# Reshaping a minibinder against a RiboL-PSP-HEPN protein

The surface this binder covers is a patchwork of helices and loops, with greasy side chains scattered among polar and charged ones. It belongs to a RiboL-PSP-HEPN domain-containing protein from Gammaproteobacteria.

Target sequence: MEKFIEFEDITKPDERHGLIDDLTGTRLTLESMYQALDEIKLVGFVPEEIQSQFNVTKNLTIYTWYSYSLDPVAQLKTYILIEHALKLKFDKENWSFPKLIRKAISRGWIKDSGFSHIEVDPEDDTKYVRKMIGILPSLRNSAAHGSNGLHQNAVGHIKICSEWINQLFSQEDEHDQAGKADE

Starting binder, 63 residues: GKTPYELNQSHEIVAQGVQYVEMIKSGKTSPEELELFLSVIEEDAKNDPEALKIALDYIEKNK

In silico complex, binder last:
Amino acid sequence: MEKFIEFEDITKPDERHGLIDDLTGTRLTLESMYQALDEIKLVGFVPEEIQSQFNVTKNLTIYTWYSYSLDPVAQLKTYILIEHALKLKFDKENWSFPKLIRKAISRGWIKDSGFSHIEVDPEDDTKYVRKMIGILPSLRNSAAHGSNGLHQNAVGHIKICSEWINQLFSQEDEHDQAGKADE
Amino acid sequence: GKTPYELNQSHEIVAQGVQYVEMIKSGKTSPEELELFLSVIEEDAKNDPEALKIALDYIEKNK
């Protein structure tokens, strides 16, 4: 059961770090966690609003160092940000999350090869992302179904979130090039 | 050597193993959910056999 933290404990690392450190034989530190997050960059033509929200999510993830139970909250924020980025890219506030994903795939903006954790099928570069049409919205809806709080995976979710955003904003849409030339 | 990101991910895999044991001990998680969670651990760790071994050994010892 999660308790409201005592004032004197608010700057202490979550106690569960000790067990994981012992099991792995290596010590995770706040600095190493910061460095893991700092490695994850947004690149390309990402709008400032999305950059700002991504940084808010990274900052939230730092605080999971002090409380593992914040990890699912950080994960939920990554799903919300992916949806927001899709809405911004399409300029479609009222499209559903599954529709946004399906349309992004159809436009060729999102492919399996853009995700570092995916082994790409050479015959089908959309196999994983097509599954995400159903799975990613479901994960957003079920993010409140907390695990027991020993789950420290928000950093991995930040990485995946960055890969969605980077694919969406890596280049201008070739179909929209007419009337968009600034040169 | 592992990058800071890779180090973090190895710790998350091991933490998921500890979580699995806590789910067993709670008695609130169905056998089907436990099997799914374990399969996710194994898939997530497919490129980190050392972290996977640590997680699985912990589960076997503590379940």

Every structure and outcome here comes from computation, with nothing measured at the bench. Each design makes its changes in the best binder so far, the incumbent, and is compared with it.

## Design 1: Gln9→Phe

What does Gln9→Phe do in the binder's first helix?

Result: A predicted gain. The glutamine only grazes the target's Asn153, Val155 and Gly156, and the phenylalanine finds no lasting partner, so direct contact does not explain it. The benefit may come through neighbors: binder Asn8 now reaches target Ala36, and binder Glu12 hydrogen-bonds to the backbone of target Ala154. Phe9 is carried forward.

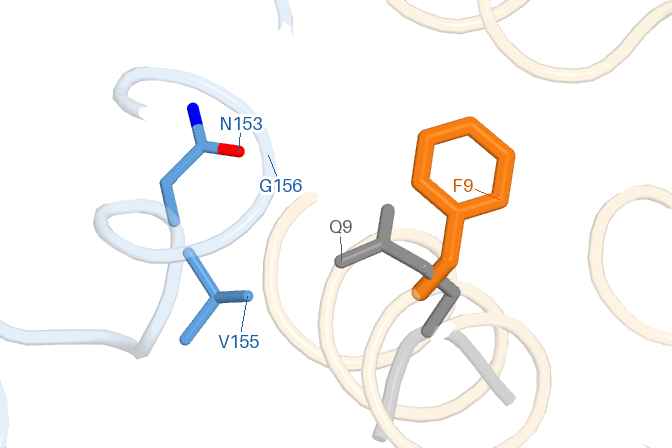
Gln9→Phe near target Asn153, Val155 and Gly156, with the old side chain gray, the new one orange and target residues blue. Dashes in these pictures mark polar contacts in a single prediction; the description keeps to bonds found in a majority of the models.

## Design 2: Asn8→Phe

How does Asn8→Phe fare one position earlier?

Result: The calculation sees essentially no difference. Asparagine touches the target's Ala36 and Val155, and the ring adds Leu28, Ser32, Met33 and Gln152. This largely nonpolar patch seems a natural home for it, but binder Pro4, Ala15 and Val18 lose contacts, perhaps offsetting the benefit. The incumbent stays.

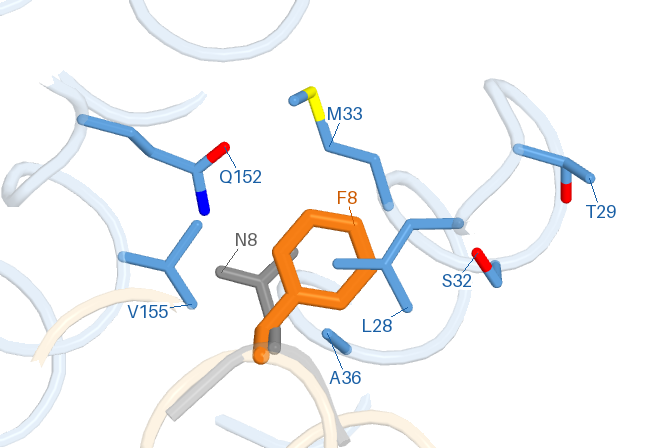
Asn8→Phe among target Leu28, Ser32, Met33, Ala36 and Val155.

## Design 3: Asn8→Phe, Glu12→Phe and Glu43→Asp

What happens when Asn8→Phe joins Glu12→Phe and, in the second helix, Glu43→Asp?

Result: The modelled interaction gets stronger. Phe8 occupies much the same patch as before. Glu12 sat near the like charge of target Asp71; phenylalanine removes that charge, gives up the hydrogen bonds to target backbone, and lies against the target's Asn153, Gly156, His157 and Ile160. Asp43 trades contact with target Ile118 for Tyr128 and a salt bridge to Lys131.

Since Phe8 alone was neutral, the gain probably needs one or both of the other changes. All three enter the incumbent.

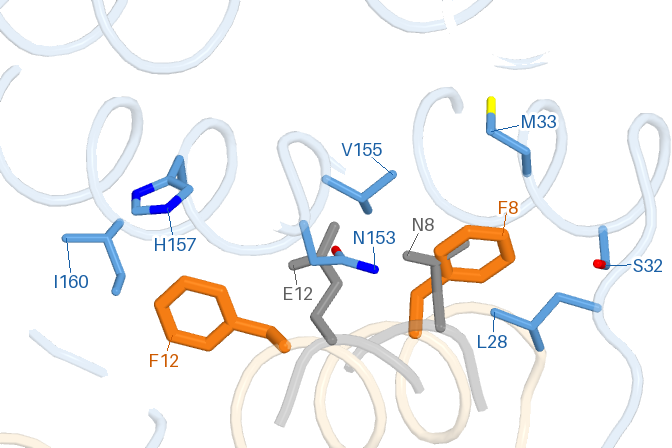
Glu12→Phe and Asn8→Phe with target Leu28, Met33, Asn153, Val155, His157 and Ile160.

## Design 4: Phe8→Trp and Ala15→Arg

How does the first helix respond to Phe8→Trp and Ala15→Arg?

Result: The predicted effect is strongly negative. Tryptophan keeps the old ring's partners, reaches target Trp65 and hydrogen-bonds to target Ser32. Arginine extends beyond alanine's partner, target Ile20, to His151 and a hydrogen bond with Tyr68. Yet binder Phe9, His11 and Asp44 lose interactions. The extra bulk may disturb the fit, though neither change can be singled out. Both are dropped.

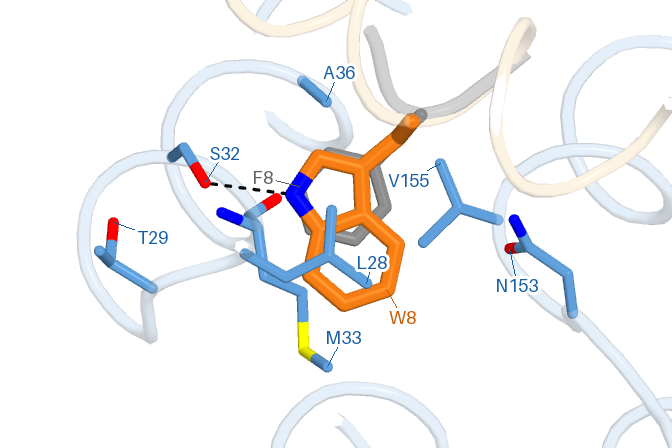
Phe8→Trp beside target Leu28, Ser32, Met33, Asn153 and Val155.

## Design 5: Asp44→Glu and Lys46→Arg

What comes of Asp44→Glu in the second helix and Lys46→Arg in the following loop, both preserving charge?

Result: The pair is disfavored by the calculation. Asp44 hydrogen-bonds to the target's His117 and Tyr128, whereas the longer glutamate holds only Tyr128. Arginine retains lysine's salt bridge to target Glu119. Losing His117 is the visible difference, but the changes are not tested apart. The incumbent remains.

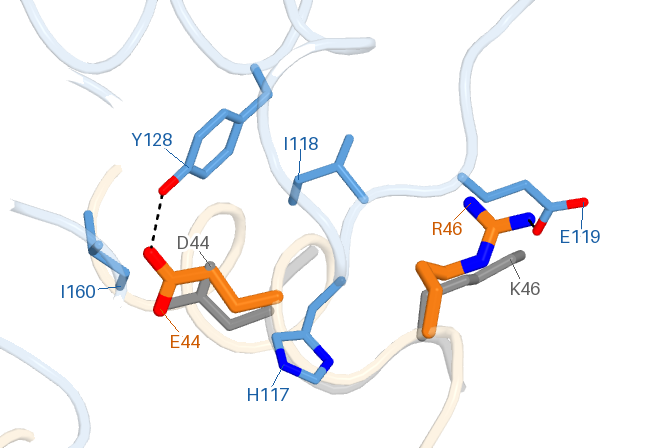
Asp44→Glu and Lys46→Arg facing target His117, Glu119 and Tyr128.

## Design 6: Ala15→Gly

What is the effect of Ala15→Gly, which removes a methyl group from the first helix?

Result: The modelled interaction is about as strong as before. Alanine rests against target Ile20, while glycine merely brushes Ile20 and His151. The methyl group apparently contributes little, and the incumbent keeps Ala15.

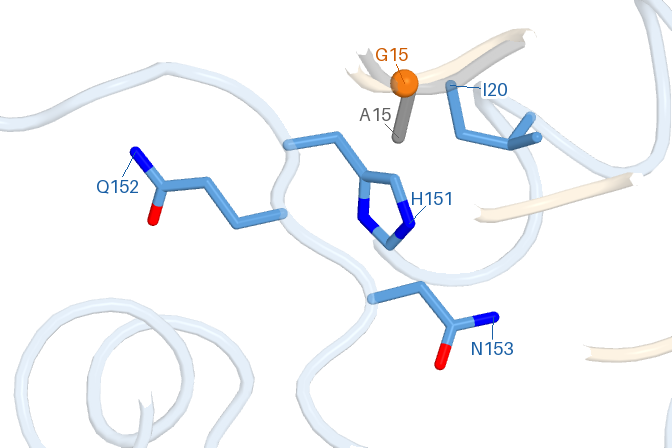
Ala15→Gly near target Ile20 and His151.

## Design 7: Gln19→Asp and Val40→Tyr

How do Gln19→Asp in the first helix and Val40→Tyr in the second fare?

Result: A large predicted loss. Aspartate lies by the target's Gly149 and His151 but lacks glutamine's hydrogen bond to Gln152. Valine fits against target Lys131 and Met132; tyrosine leaves Lys131 and spreads over Tyr128, Met132, Ile135 and Leu139. Binder Leu36 and Asp44 also lose contacts, suggesting the ring crowds its helix. Either change could be responsible, and neither is kept.

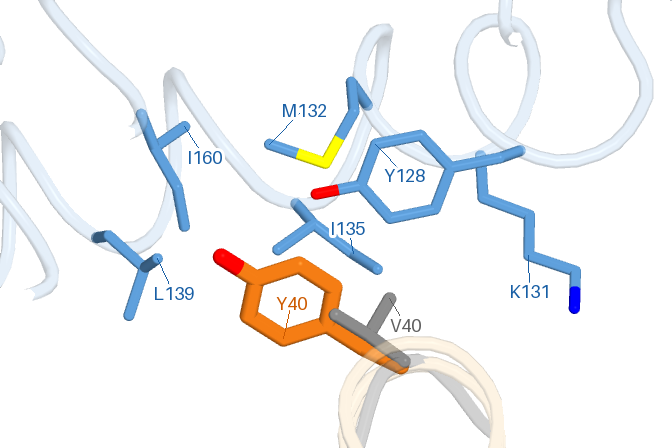
Val40→Tyr among target Tyr128, Lys131, Met132, Ile135 and Leu139.

## Design 8: Glu33→Pro and Asp43→Ser

What follows from Glu33→Pro and Asp43→Ser, toward opposite ends of the second helix?

Result: The calculation heavily disfavors them. Proline cannot make glutamate's hydrogen bond to target Ser138. Serine still touches target Tyr128, but its link to Lys131 becomes a hydrogen bond in place of a salt bridge, and binder Asp44 loses its snug contact with Tyr128. Both ends of the helix plausibly loosen. The incumbent stands.

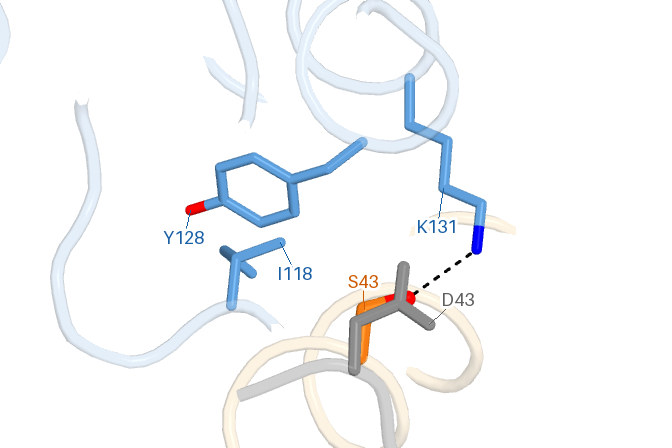
Asp43→Ser beside target Ile118, Tyr128 and Lys131.

## Design 9: Leu36→Arg and Asp43→Glu

How does the same helix take Leu36→Arg and Asp43→Glu?

Result: The modelled interaction gets much weaker. Leucine covers the target's Lys131, Gly134 and Ile135; arginine retains only Ile135 and brings positive charge to a site beside a lysine. Glutamate has aspartate's charge, yet forms no salt bridge with target Lys131 and hardly reaches Tyr128. Length may therefore matter at position 43, although Arg36 could also explain the loss. Both are discarded.

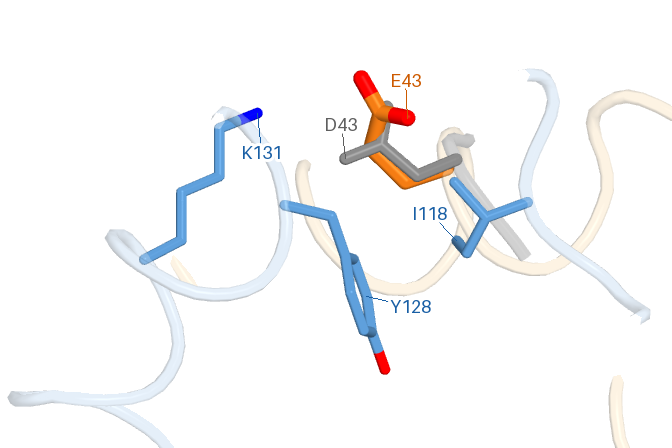
Asp43→Glu near target Ile118, Tyr128 and Lys131.

## Design 10: Phe9→Ile, Phe12→Ile and Glu22→Tyr

What do Phe9→Ile, Phe12→Ile and Glu22→Tyr do along the first helix?

Result: They are computed to be highly unfavorable, and the binder shifts on the target. Phe9, by now touching the target's His117, Gly156 and Ile160, gives way to an isoleucine that meets only Val155. Ile12 touches target Asn153 and Val155, abandoning Gly156, His157 and Ile160. Position 22 goes from glancing contact to nothing steady. Flat rings may cover this surface better than branched side chains, but the combined changes and the movement blur the cause. The incumbent holds.

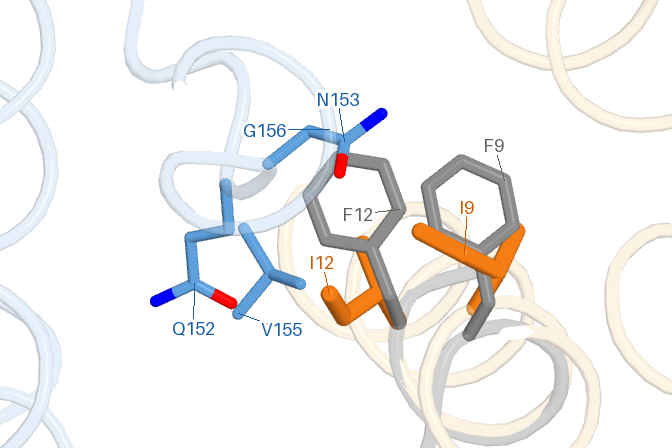
Phe12→Ile and Phe9→Ile near target Asn153, Val155 and Gly156, with the old binder laid onto the new pose.

## Design 11: Ala15→Thr and Val40→Ala

What about Ala15→Thr in the first helix with Val40→Ala in the second?

Result: The predicted loss is large. Threonine leaves target Ile20 for His151, Gln152 and Asn153. Alanine is too short to maintain valine's close contact with target Lys131 and Met132, and binder Leu36 and Phe37 lose contacts too. An underfilled site at position 40 is one plausible cause, crowding at 15 another. Neither change goes forward.

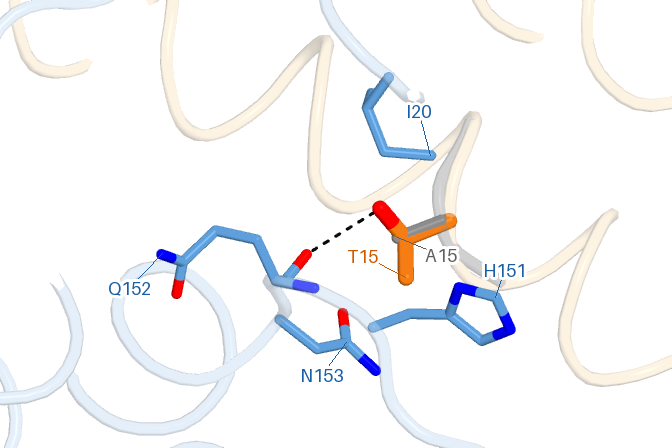
Ala15→Thr beside target Ile20, His151, Gln152 and Asn153.

## Design 12: Asp43→Gly

What does Asp43→Gly do on its own?

Result: The predicted effect is sharply negative. The salt bridge to target Lys131 and the contact with Tyr128 disappear, and binder Phe37, Val40 and Asp44 each lose some hold on the target. This single change suggests that Asp43 helps seat the whole second helix, though glycine's flexibility may add to the damage. Asp43 stays.

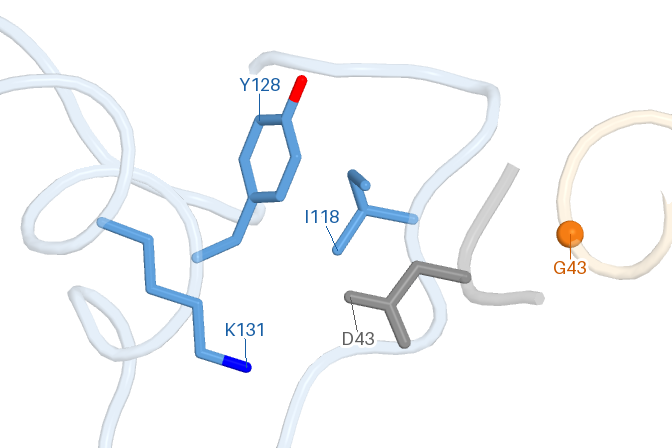
Asp43→Gly facing target Ile118, Tyr128 and Lys131.

## Design 13: Val14→Ile and Asp44→Tyr

How do Val14→Ile in the first helix and Asp44→Tyr in the second compare with the incumbent?

Result: The prediction is roughly unchanged. Isoleucine keeps valine's contact with target Ile20 but loses Leu23 and Thr24. Tyrosine gives up target His117, still hydrogen-bonds to Tyr128, and adds nonpolar contact with Ile118 and Ile160. Binder Tyr5 picks up the hydrogen bond to His117. Gains and losses may cancel, and the incumbent is retained.

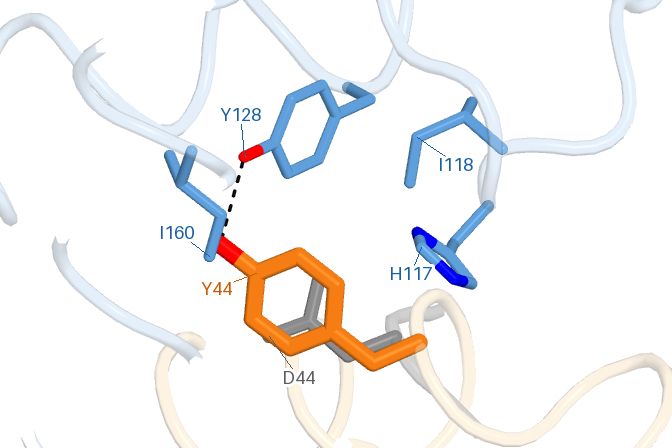
Asp44→Tyr among target His117, Ile118, Tyr128 and Ile160.

## Design 14: Tyr5→Leu and Lys46→Ala

What is the outcome of Tyr5→Leu, early in the first helix, with Lys46→Ala in the loop?

Result: The calculation favors this pair. Leucine keeps tyrosine's contacts with the target's Ala36 and Lys159, adds Glu39 and Ile40, and hydrogen-bonds to Glu39 through its backbone. Binder Phe8 and Gln16 gain hydrogen bonds as well, so the helix may sit better. Alanine surrenders the salt bridge to target Glu119, which appears dispensable. Credit cannot be divided, and both changes join the incumbent.

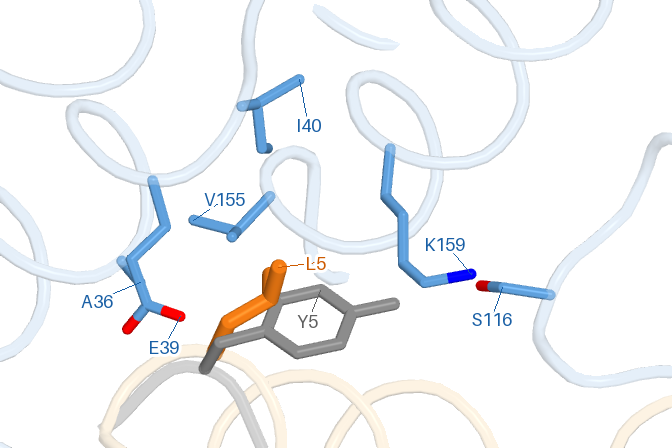
Tyr5→Leu beside target Ala36, Glu39, Ile40 and Lys159.

## Design 15: Leu36→Trp and Ala46→Arg

What happens with Leu36→Trp in the second helix and Ala46→Arg in the loop?

Result: The modelled interaction weakens greatly. Tryptophan keeps target Ile135 and touches Gly134, but loses leucine's contact with Lys131. Arginine reaches target Glu119, which alanine only skims, without forming a salt bridge. Binder Gln16 also loses its hydrogen bond. A poorly fitting ring could be the cause, though Arg46 was in an earlier losing pair too. Neither is adopted.

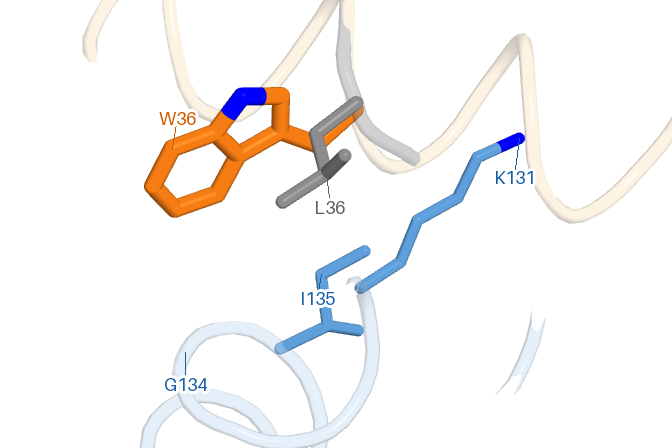
Leu36→Trp against target Lys131, Gly134 and Ile135.

## Design 16: Phe8→Met, Asp43→Met and Ile54→Pro

How do Phe8→Met, Asp43→Met and Ile54→Pro, one in each helix, fare together?

Result: The combination is computed to be very unfavorable. Met8 keeps most of the ring's partners but not target Ser32. Met43 lies along the target's Lys127, Tyr128 and Lys131 with no charge for a salt bridge. Pro54 all but loses isoleucine's contact with target Leu23 and may distort the third helix. Any of these could contribute, and the incumbent is unchanged.

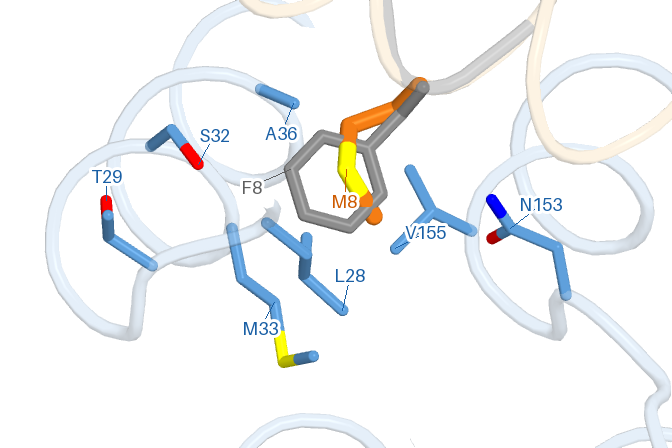
Phe8→Met among target Leu28, Ser32, Met33, Ala36 and Val155.

## What this target wants from a binder

The best binder overall is design 14, carrying Tyr5→Leu, Asn8→Phe, Gln9→Phe, Glu12→Phe, Glu43→Asp and Lys46→Ala. It shows a large predicted gain over the start, and its interface is modelled with confidence.

Final sequence: GKTPLELFFSHFIVAQGVQYVEMIKSGKTSPEELELFLSVIEDDAANDPEALKIALDYIEKNK

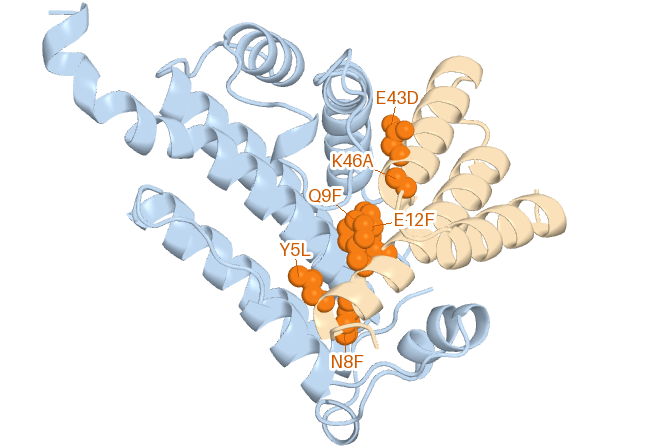
The whole final complex, with the target pale blue, the binder pale orange and side chains that differ from the start as orange spheres.

On the first helix, the predictions favor a nonpolar face: Leu5 against the target's Ala36 and Ile40, Phe8 by its Leu28, Met33 and Val155, and Phe9 and Phe12 over its Gly156 and Ile160. Of these, only Phe9 gives a predicted gain by itself. Binder His11, Gln16 and Gln19 supply hydrogen bonds, while a small residue suffices at 15.

On the second helix, they favor medium-sized nonpolar side chains at 36 and 40, against the target's Lys131, Met132 and Ile135. The clearest preference is for a short acid at binder position 43, paired with target Lys131. Beside it, binder Asp44 hydrogen-bonds to target His117 and Tyr128, though tyrosine is tolerated there alongside Val14→Ile. Position 46 appears to need no charge. The third helix covers target Leu23 with Ile54 and Tyr58.

The predictions argue most directly against stripping away Asp43. More tentatively, since these changes came in groups, they disfavor swapping the rings at 9 and 12 for isoleucine, enlarging 8 and 15 together, resizing 36 or 40, and putting proline into the helices. More contacts alone do not ensure a predicted gain, especially when neighboring residues lose their own.